# Mutational analysis of a nanobody designed against an antibiotic biosynthesis monooxygenase

The target is an antibiotic biosynthesis monooxygenase from Hyphomicrobiales.

Target sequence: MIYLVATLKIKPGSLPAINEAVADCIAGTRNEPGNISYDLFQSTTDEDTIVFVERWEDQAAIDNHFVEPHFLAWREAGSKFFLDRTIEIIEPANVKTL

Starting nanobody, numbered sequentially: EVQLVESGGGLVQPGGSLTLSCAASGFTVSDDIMAWYRQAPGKKRELVAYITGSGGTRYMKSVKGRFTISRDNAKNSVYLQMNSLRAEDTAVYYCAASTYSHFGVYWGQGTLVTVSS

Predicted complex (target, then binder):
């Protein structure tokens, strides 16, 4: 199981347009084989910071996600609003659910 | 500056072959997922094939066994060998790079493939 954490700084006031642009990507991604979860969050202390927290079965599932039409459409529609982006692909040694 | 430049499109008879090329600059093709897409008139752009940094490949059902995607790291280029071409393969073919290495999706200009007698 792999975590992908994408932290984005966005142009002020762009979140409504981003939410509209990302809706199909979120829905489509949750139907992809090997997607465990796919969630977008906004920071409660910085309205211009949003974070994708994603869980994938393996790297092959992530590779396929990056070529899906719903992902490409989101990247094209949303990228004009991005000021910065950091992506972390995390292969945990262990995961324990409390 | 990222650029993708396609070449190799043209007119070909059914059953014929073409090789499409995609020369990349501004990034290393082995660091990204490189893909070929196509768009026929009046249809949505669809994935044809992709190749990963590690060399894994995947094909859409209708082209599997007929098309081969490959990469030449020394030339920083990606290719699509198209064999046994059919009329339904008529489309504009696009090279694309789409991973976490850049903000958006980078597309080539497209190259037209026409399969007609």
């Amino acid at each position: 199981m792999i975590y992908l954490v994408a932290t984005l700084k966005i142009k002020p006031g762009s979140l409504p347009a981003i939410n509209e642009a990302v809706a199909d990507c979120i829905a489509g991604t949750r139907n992809e084989p090997g997607n465990i979860s796919y969630d977008l969050f906004q920071s409660t202390t910085d309205e211009d910071t949003i974070v994708f927290v994603e869980r994938w079965e393996d790297q092959a599932a992530i590779d396929n996600h990056f070529v899906e039409p719903h992902f490409l459409a989101w990247r094209e529609a949303g990228s004009k609003f991005f000021l910065d982006r950091t992506i972390e692909i995390i292969e945990p040694a262990n995961v324990k659910t409390l | 500056e990222v650029q993708l430049v396609e070449s190799g499109g043209g007119l070909v008879q059914p059953g014929g072959s073409l090789t499409l090329s995609c020369a990349a600059s501004g990034f290393t093709v082995s660091d990204d997922i490189m893909a070929w897409y196509r768009q026929a008139p009046g249809k949505k752009r669809e994935l044809v094939a992709y190749i990963t940094g590690s060399g894994g490949t995947r094909y859409m059902k209708s082209v599997k066994g007929r098309f081969t995607i490959s990469r030449d790291n020394a030339k920083n280029s990606v290719y699509l060998q198209m064999n046994s071409l059919r009329a339904e393969d008529t489309a504009v073919y696009y090279c694309a790079a789409s991973t976490y290495s850049h903000f958006g999706v980078y597309w080539g200009q497209g190259t037209l493939v026409t399969v007609s007698s």

All structures and binding outcomes described here are computed, not measured.

## 1. Y50R+Y100R

Y50R+Y100R ranks far lower than the starting design, which serves as the first template. In the template, Tyr50 of CDR2 rests against target Asn64 and Val67, while Tyr100 of CDR3 meets target Phe66, Ile87 and Ile89. The variant has no reliably modelled binding orientation, and the effects of the two arginines cannot be separated.

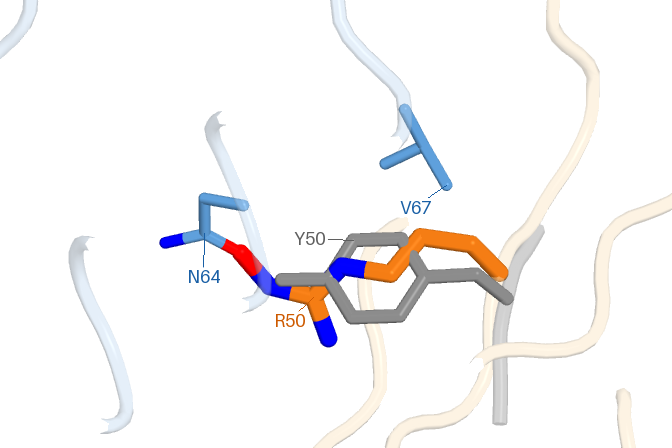
Y50R, with the old side chain in gray, the new one in orange, and target Asn64 and Val67 in blue. The close-ups each come from a single predicted structure, whose polar contacts are dashed; the text follows the consensus of the predictions, so the two can differ.

## 2. Y50L

Y50L alone comes out far behind in the prediction. Again the nanobody cannot be placed with confidence. Leucine is hydrophobic but lacks the broad ring and hydroxyl of tyrosine, suggesting that hydrophobicity alone is insufficient against target Asn64 and Val67.

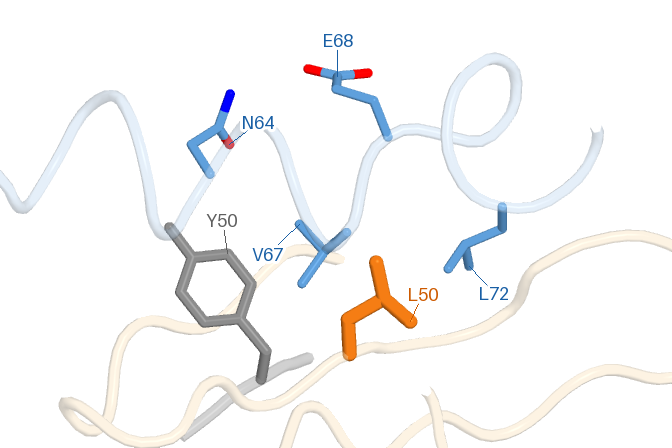
Y50L beside target Asn64, Val67, Glu68 and Leu72.

## 3. G104E+V105T

The predicted effect of G104E+V105T, in CDR3, is positive, and this variant becomes the template. Glu104 keeps the main-chain hydrogen bond that glycine makes to target Arg75. Thr105 stays against target Leu72, gives up valine's contact with Glu76 and forms a hydrogen bond to Arg75.

A hydroxyl on a valine-sized side chain plausibly suits this boundary between nonpolar and charged surface, although neither mutation is tested alone. Nearby, binder Ser98 also gains a bond to Arg75, and binder Tyr100 exchanges its bond to target Arg85 for one to Asp63.

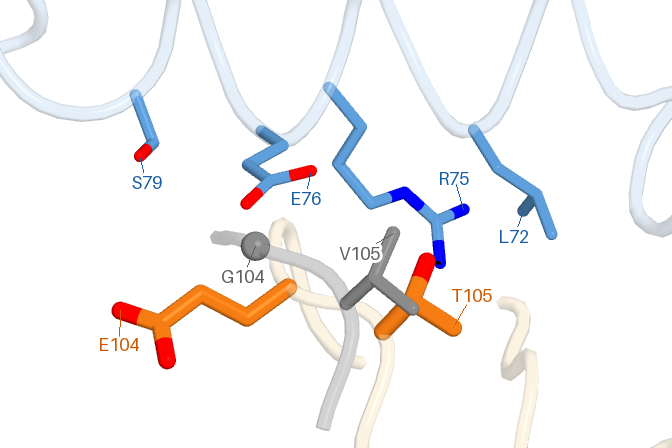
G104E+V105T with target Leu72, Arg75, Glu76 and Ser79.

## 4. Y100L+F103R

Y100L+F103R is computed to be unfavorable. Leu100 loses tyrosine's contacts with target Asp63 and Phe66. Arg103 bonds to the main chain of target Leu83, but abandons phenylalanine's packing against Arg85 and Ile87. Binder positions 98, 103 and 104 all lose hydrogen bonds to target Arg75, perhaps because a positive charge at 103 sits poorly near the target's arginines.

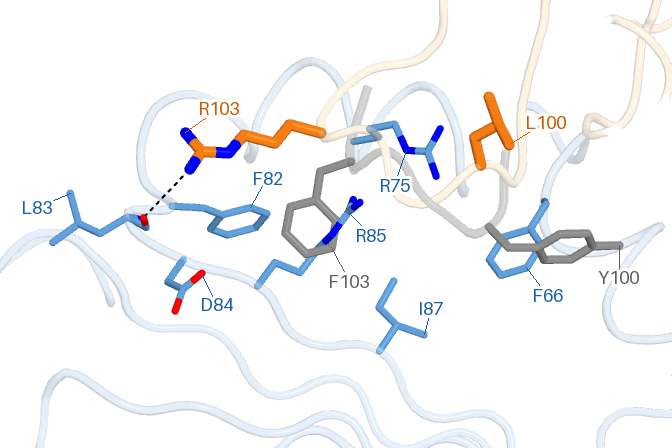
Y100L+F103R among target residues including Phe66, Arg75, Leu83 and Arg85.

## 5. T99S+F103T

T99S+F103T ranks higher and is carried forward. In CDR3, Ser99 preserves the main-chain bond to target Arg75. Thr103 also keeps its bond to Arg75, and lies against Arg75 and Arg85 where phenylalanine reaches Arg85 and Ile87. Binder His102 gains a main-chain bond to Arg75 as Glu104 loses one. The smaller side chains may help the loop settle around this arginine, but the credit belongs to the pair.

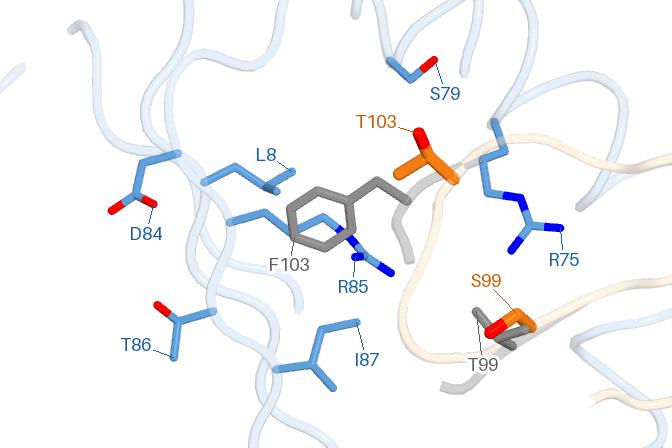
T99S+F103T with target residues including Arg75, Ser79, Arg85 and Ile87.

## 6. S98L+T103E

S98L+T103E has a strongly negative predicted effect. Ser98, in CDR3, hydrogen-bonds to target Arg75 and the main chain of Phe66, whereas leucine offers only nonpolar contact with Val67 and Leu72. Glu103 merely grazes target Arg75, Ser79 and Arg85, so its complementary charge yields no salt bridge. Binder Thr105 also loses its bond to Arg75.

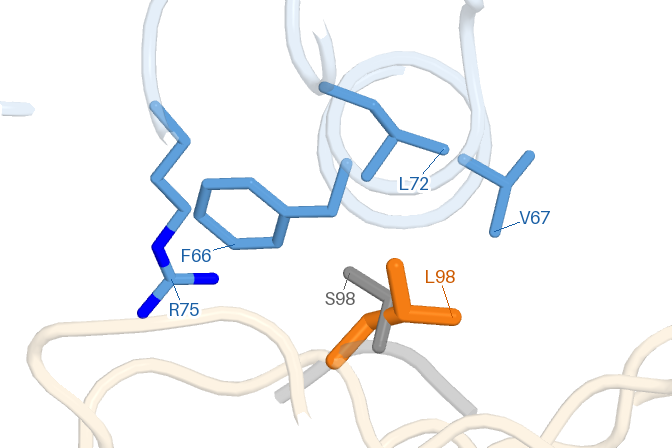
S98L beside target Phe66, Val67, Leu72 and Arg75.

## 7. Y100A

Y100A ranks about level with the template, which retains tyrosine. Alanine gives up hydrogen bonds to target Gln59 and Asp63 and contact with Ile62, yet still touches Phe66 and bonds to Arg85 through its main chain. Despite its extensive contacts, the phenol group appears to contribute little overall.

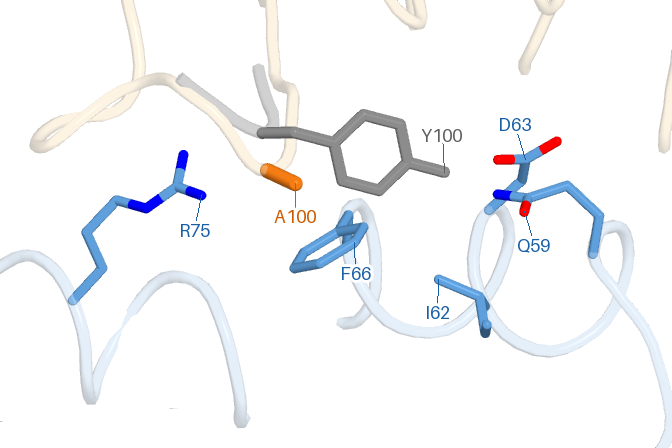
Y100A with target Gln59, Ile62, Asp63, Phe66 and Arg75.

## 8. S98I+Y100R

S98I+Y100R falls far behind in the prediction. Arg100 forms a salt bridge with target Asp63, but Ile98 replaces serine's hydrogen bonds with packing against target Phe66 and Val67, and binder Ser99 loses its bond to Arg75. The disrupted bonding is a plausible cause, although a penalty from Arg100 cannot be excluded.

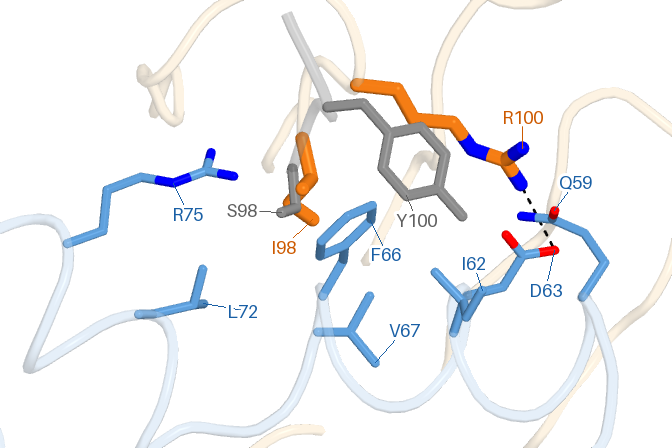
S98I+Y100R near target residues including Asp63, Phe66, Val67 and Arg75.

## 9. S99Y+Y100G

S99Y+Y100G is computed to be highly unfavorable. Tyr99 leans on target Phe66 instead of bonding to Arg75, and Gly100 makes no persistent contact. Binder Ser98 and Thr103 also lose side-chain interactions with Arg75. Since alanine is tolerated at 100, bulk at 99 or the flexibility of glycine seems a likelier cause than removal of the ring.

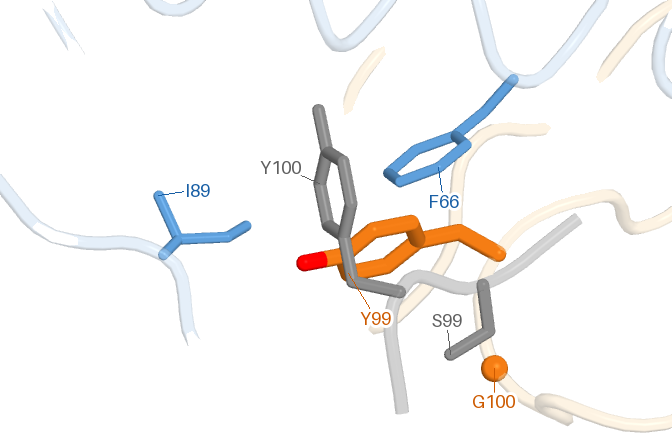
S99Y+Y100G near target Phe66 and Ile89, with the old binder superimposed on the new pose.

## 10. H102R

H102R comes out ahead in the prediction and joins the template. Histidine and arginine at this CDR3 position make the same main-chain hydrogen bond to target Arg75, so the contacts do not explain the gain.

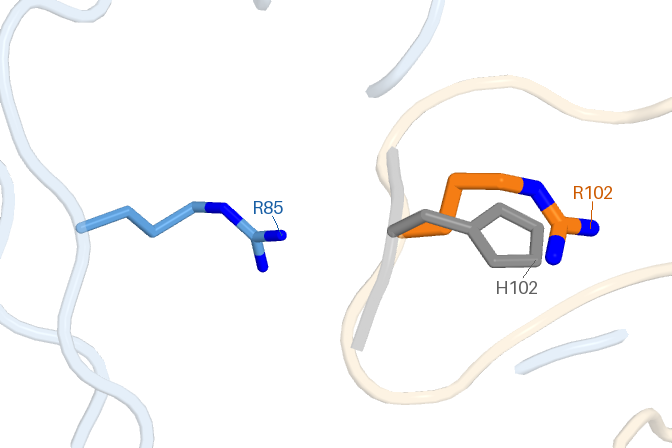
H102R beside target Arg85.

## 11. S99G+T103V

With S99G+T103V, the design ranks much lower. Gly99 keeps its main-chain bond to target Arg75, but Val103 loses its own and only brushes Arg75, Ser79 and Arg85. Binder Ser98 and Arg102 also lose their bonds to Arg75. Valine resembles threonine without the hydroxyl and may suit this polar patch less well, though glycine could account for the decline.

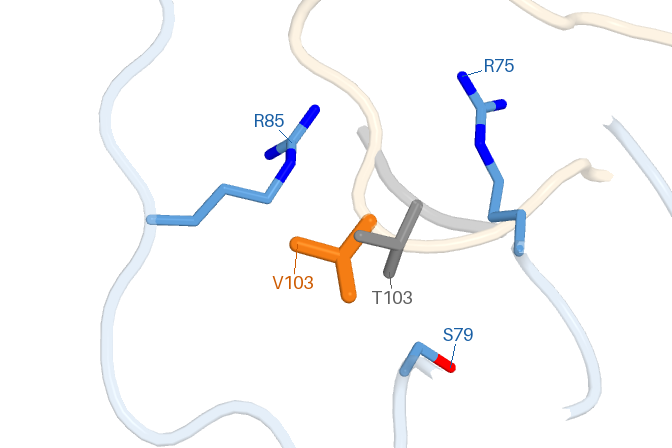
T103V with target Arg75, Ser79 and Arg85.

## 12. R58K+T103G

The predicted effect of R58K+T103G is negative. In CDR2, the shorter Lys58 fails to reproduce arginine's hydrogen bond to target Asn64. Gly103 has little contact with target Arg75, Ser79 and Arg85, and binder positions 102 and 103 both lose their bonds to Arg75. Either mutation could be responsible.

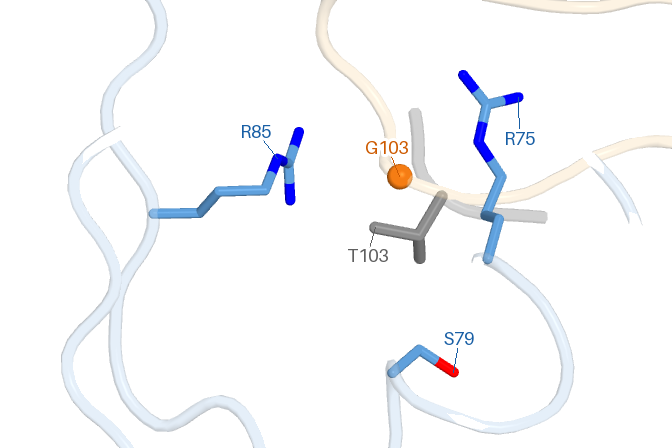
T103G beside target Arg75, Ser79 and Arg85.

## 13. S98F+T103Y

S98F+T103Y ranks far below the template. Phe98 lies against target Phe66, Val67 and Leu72, while Tyr103 reaches target Leu8, Phe71, Arg85 and Ile87. Binder Glu104 even gains a salt bridge to Arg85. These additions apparently cannot offset the losses, which include the hydrogen bonds of binder Ser98 and Ser99.

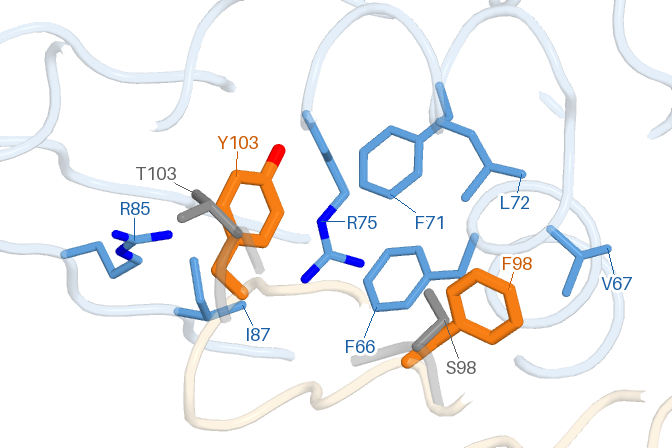
S98F+T103Y near target Phe66, Phe71, Arg75 and Arg85, with the old binder superimposed on the new pose.

## 14. S99G

On its own, S99G is computed to be strongly unfavorable. The main-chain bond to target Arg75 persists, leaving no explanation in the contacts; glycine may make CDR3 too flexible. The outcome of variant 11 therefore cannot be assigned to Val103.

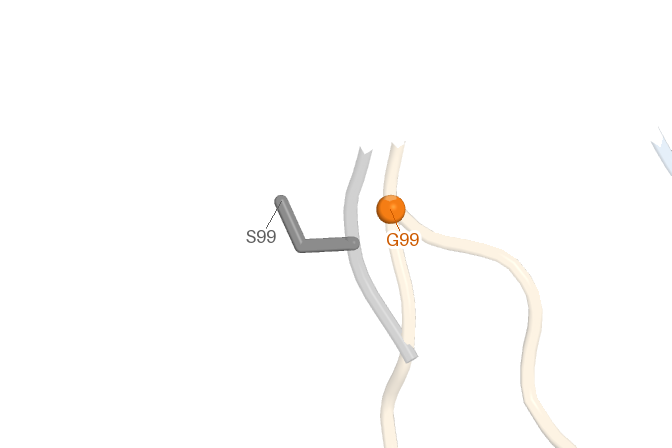
S99G, with no target residue near enough to be drawn.

## 15. S98L+T103Q

S98L+T103Q comes out far behind in the prediction. Gln103 is well engaged, bonding to target Arg85 and the main chain of Arg75 while touching Ser79 and Phe82. Leu98, however, again trades serine's hydrogen bonds for contact with target Val67 and Leu72. Every variant with a bulky hydrophobic residue at 98 fares badly, which implicates this position even though it is never mutated alone.

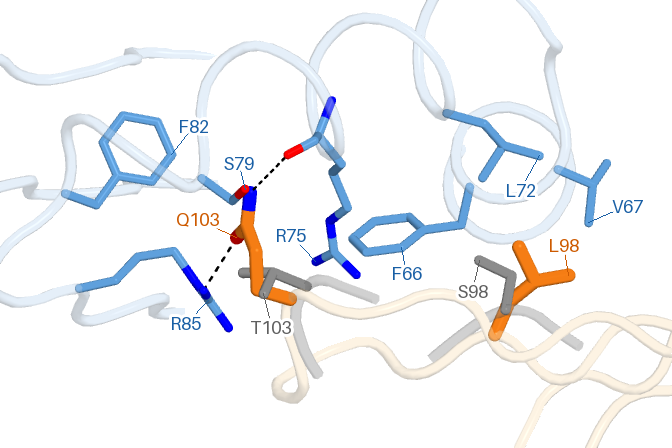
S98L+T103Q among target residues including Val67, Leu72, Arg75 and Arg85.

## 16. I33R

I33R, in CDR1, has a large negative predicted effect. Isoleucine sits against target Asp63 and Val67. Arginine keeps the Val67 contact and adds a hydrogen bond to target Asn64 and a salt bridge to Glu68, but the nanobody docks differently. This suggests that the original arrangement does not accommodate the long, charged side chain.

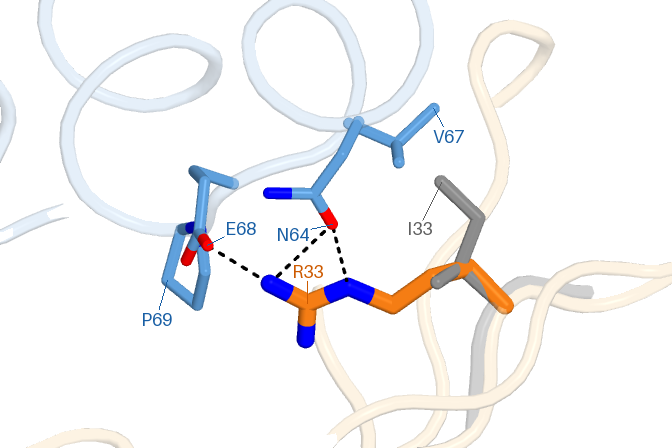
I33R near target Asn64, Val67, Glu68 and Pro69, with the old binder superimposed on the new pose.

## 17. I33V

I33V ranks far lower than the template. Valine still touches target Asp63 and Val67, but binder Tyr37 loses contact with target Pro69, and binder Tyr50 with Asp63. Shortening the side chain by one carbon may thus loosen the neighboring packing.

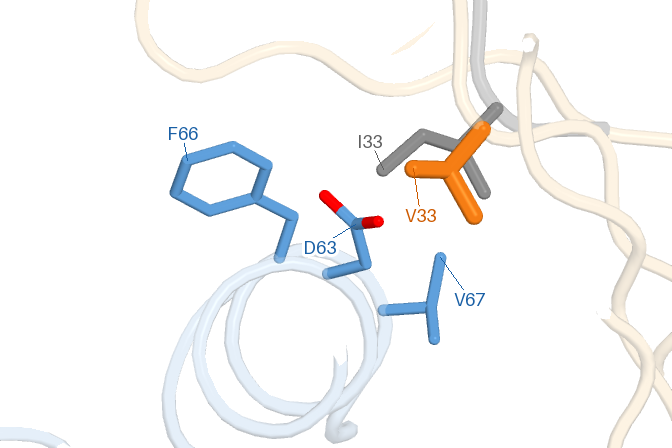
I33V with target Asp63, Phe66 and Val67.

## The resulting design

The best design is variant 10, which carries T99S+H102R+F103T+G104E+V105T. It ranks far higher than the starting nanobody, and its interface is predicted with confidence.

Final sequence: EVQLVESGGGLVQPGGSLTLSCAASGFTVSDDIMAWYRQAPGKKRELVAYITGSGGTRYMKSVKGRFTISRDNAKNSVYLQMNSLRAEDTAVYYCAASSYSRTETYWGQGTLVTVSS

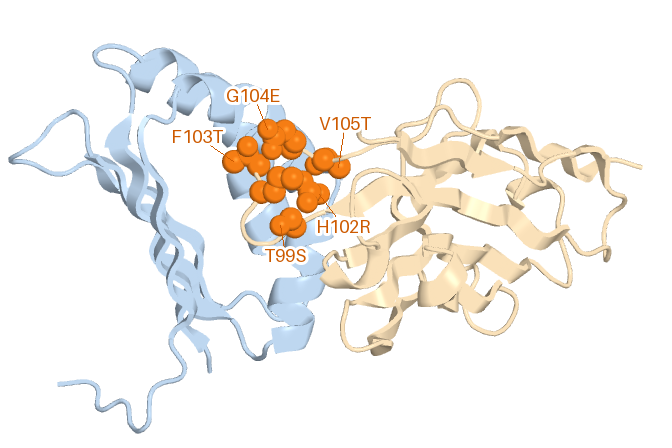
The final complex, with the target in pale blue, the binder in pale orange and the side chains that differ from the start as orange spheres.

## What the target wants from a binder

Along the target's helical surface from Asp63 to Leu72, the predictions favor closely fitted packing. Binder position 33 prefers isoleucine to valine or arginine, and position 50 prefers tyrosine to leucine. Binder Tyr37, Leu47, Thr52 and Trp107 also line this surface but are untested, while Arg58 supplies a hydrogen bond to target Asn64.

Around target Arg75, the predictions favor small hydroxyl-bearing residues in CDR3: serine at 98 and 99, and threonine at 103 and 105, largely on the evidence of paired mutations. Ser98 and Thr105 bond to the arginine through their side chains, and positions 99, 102 and 103 through the main chain. Arginine is preferred to histidine at 102, Glu104 has no separately demonstrated benefit, and position 100 accepts tyrosine or alanine.

The predictions disfavor bulky hydrophobic residues at 98, glycine at 99, and new packing or salt bridges gained at the expense of the hydrogen bonds to target Arg75.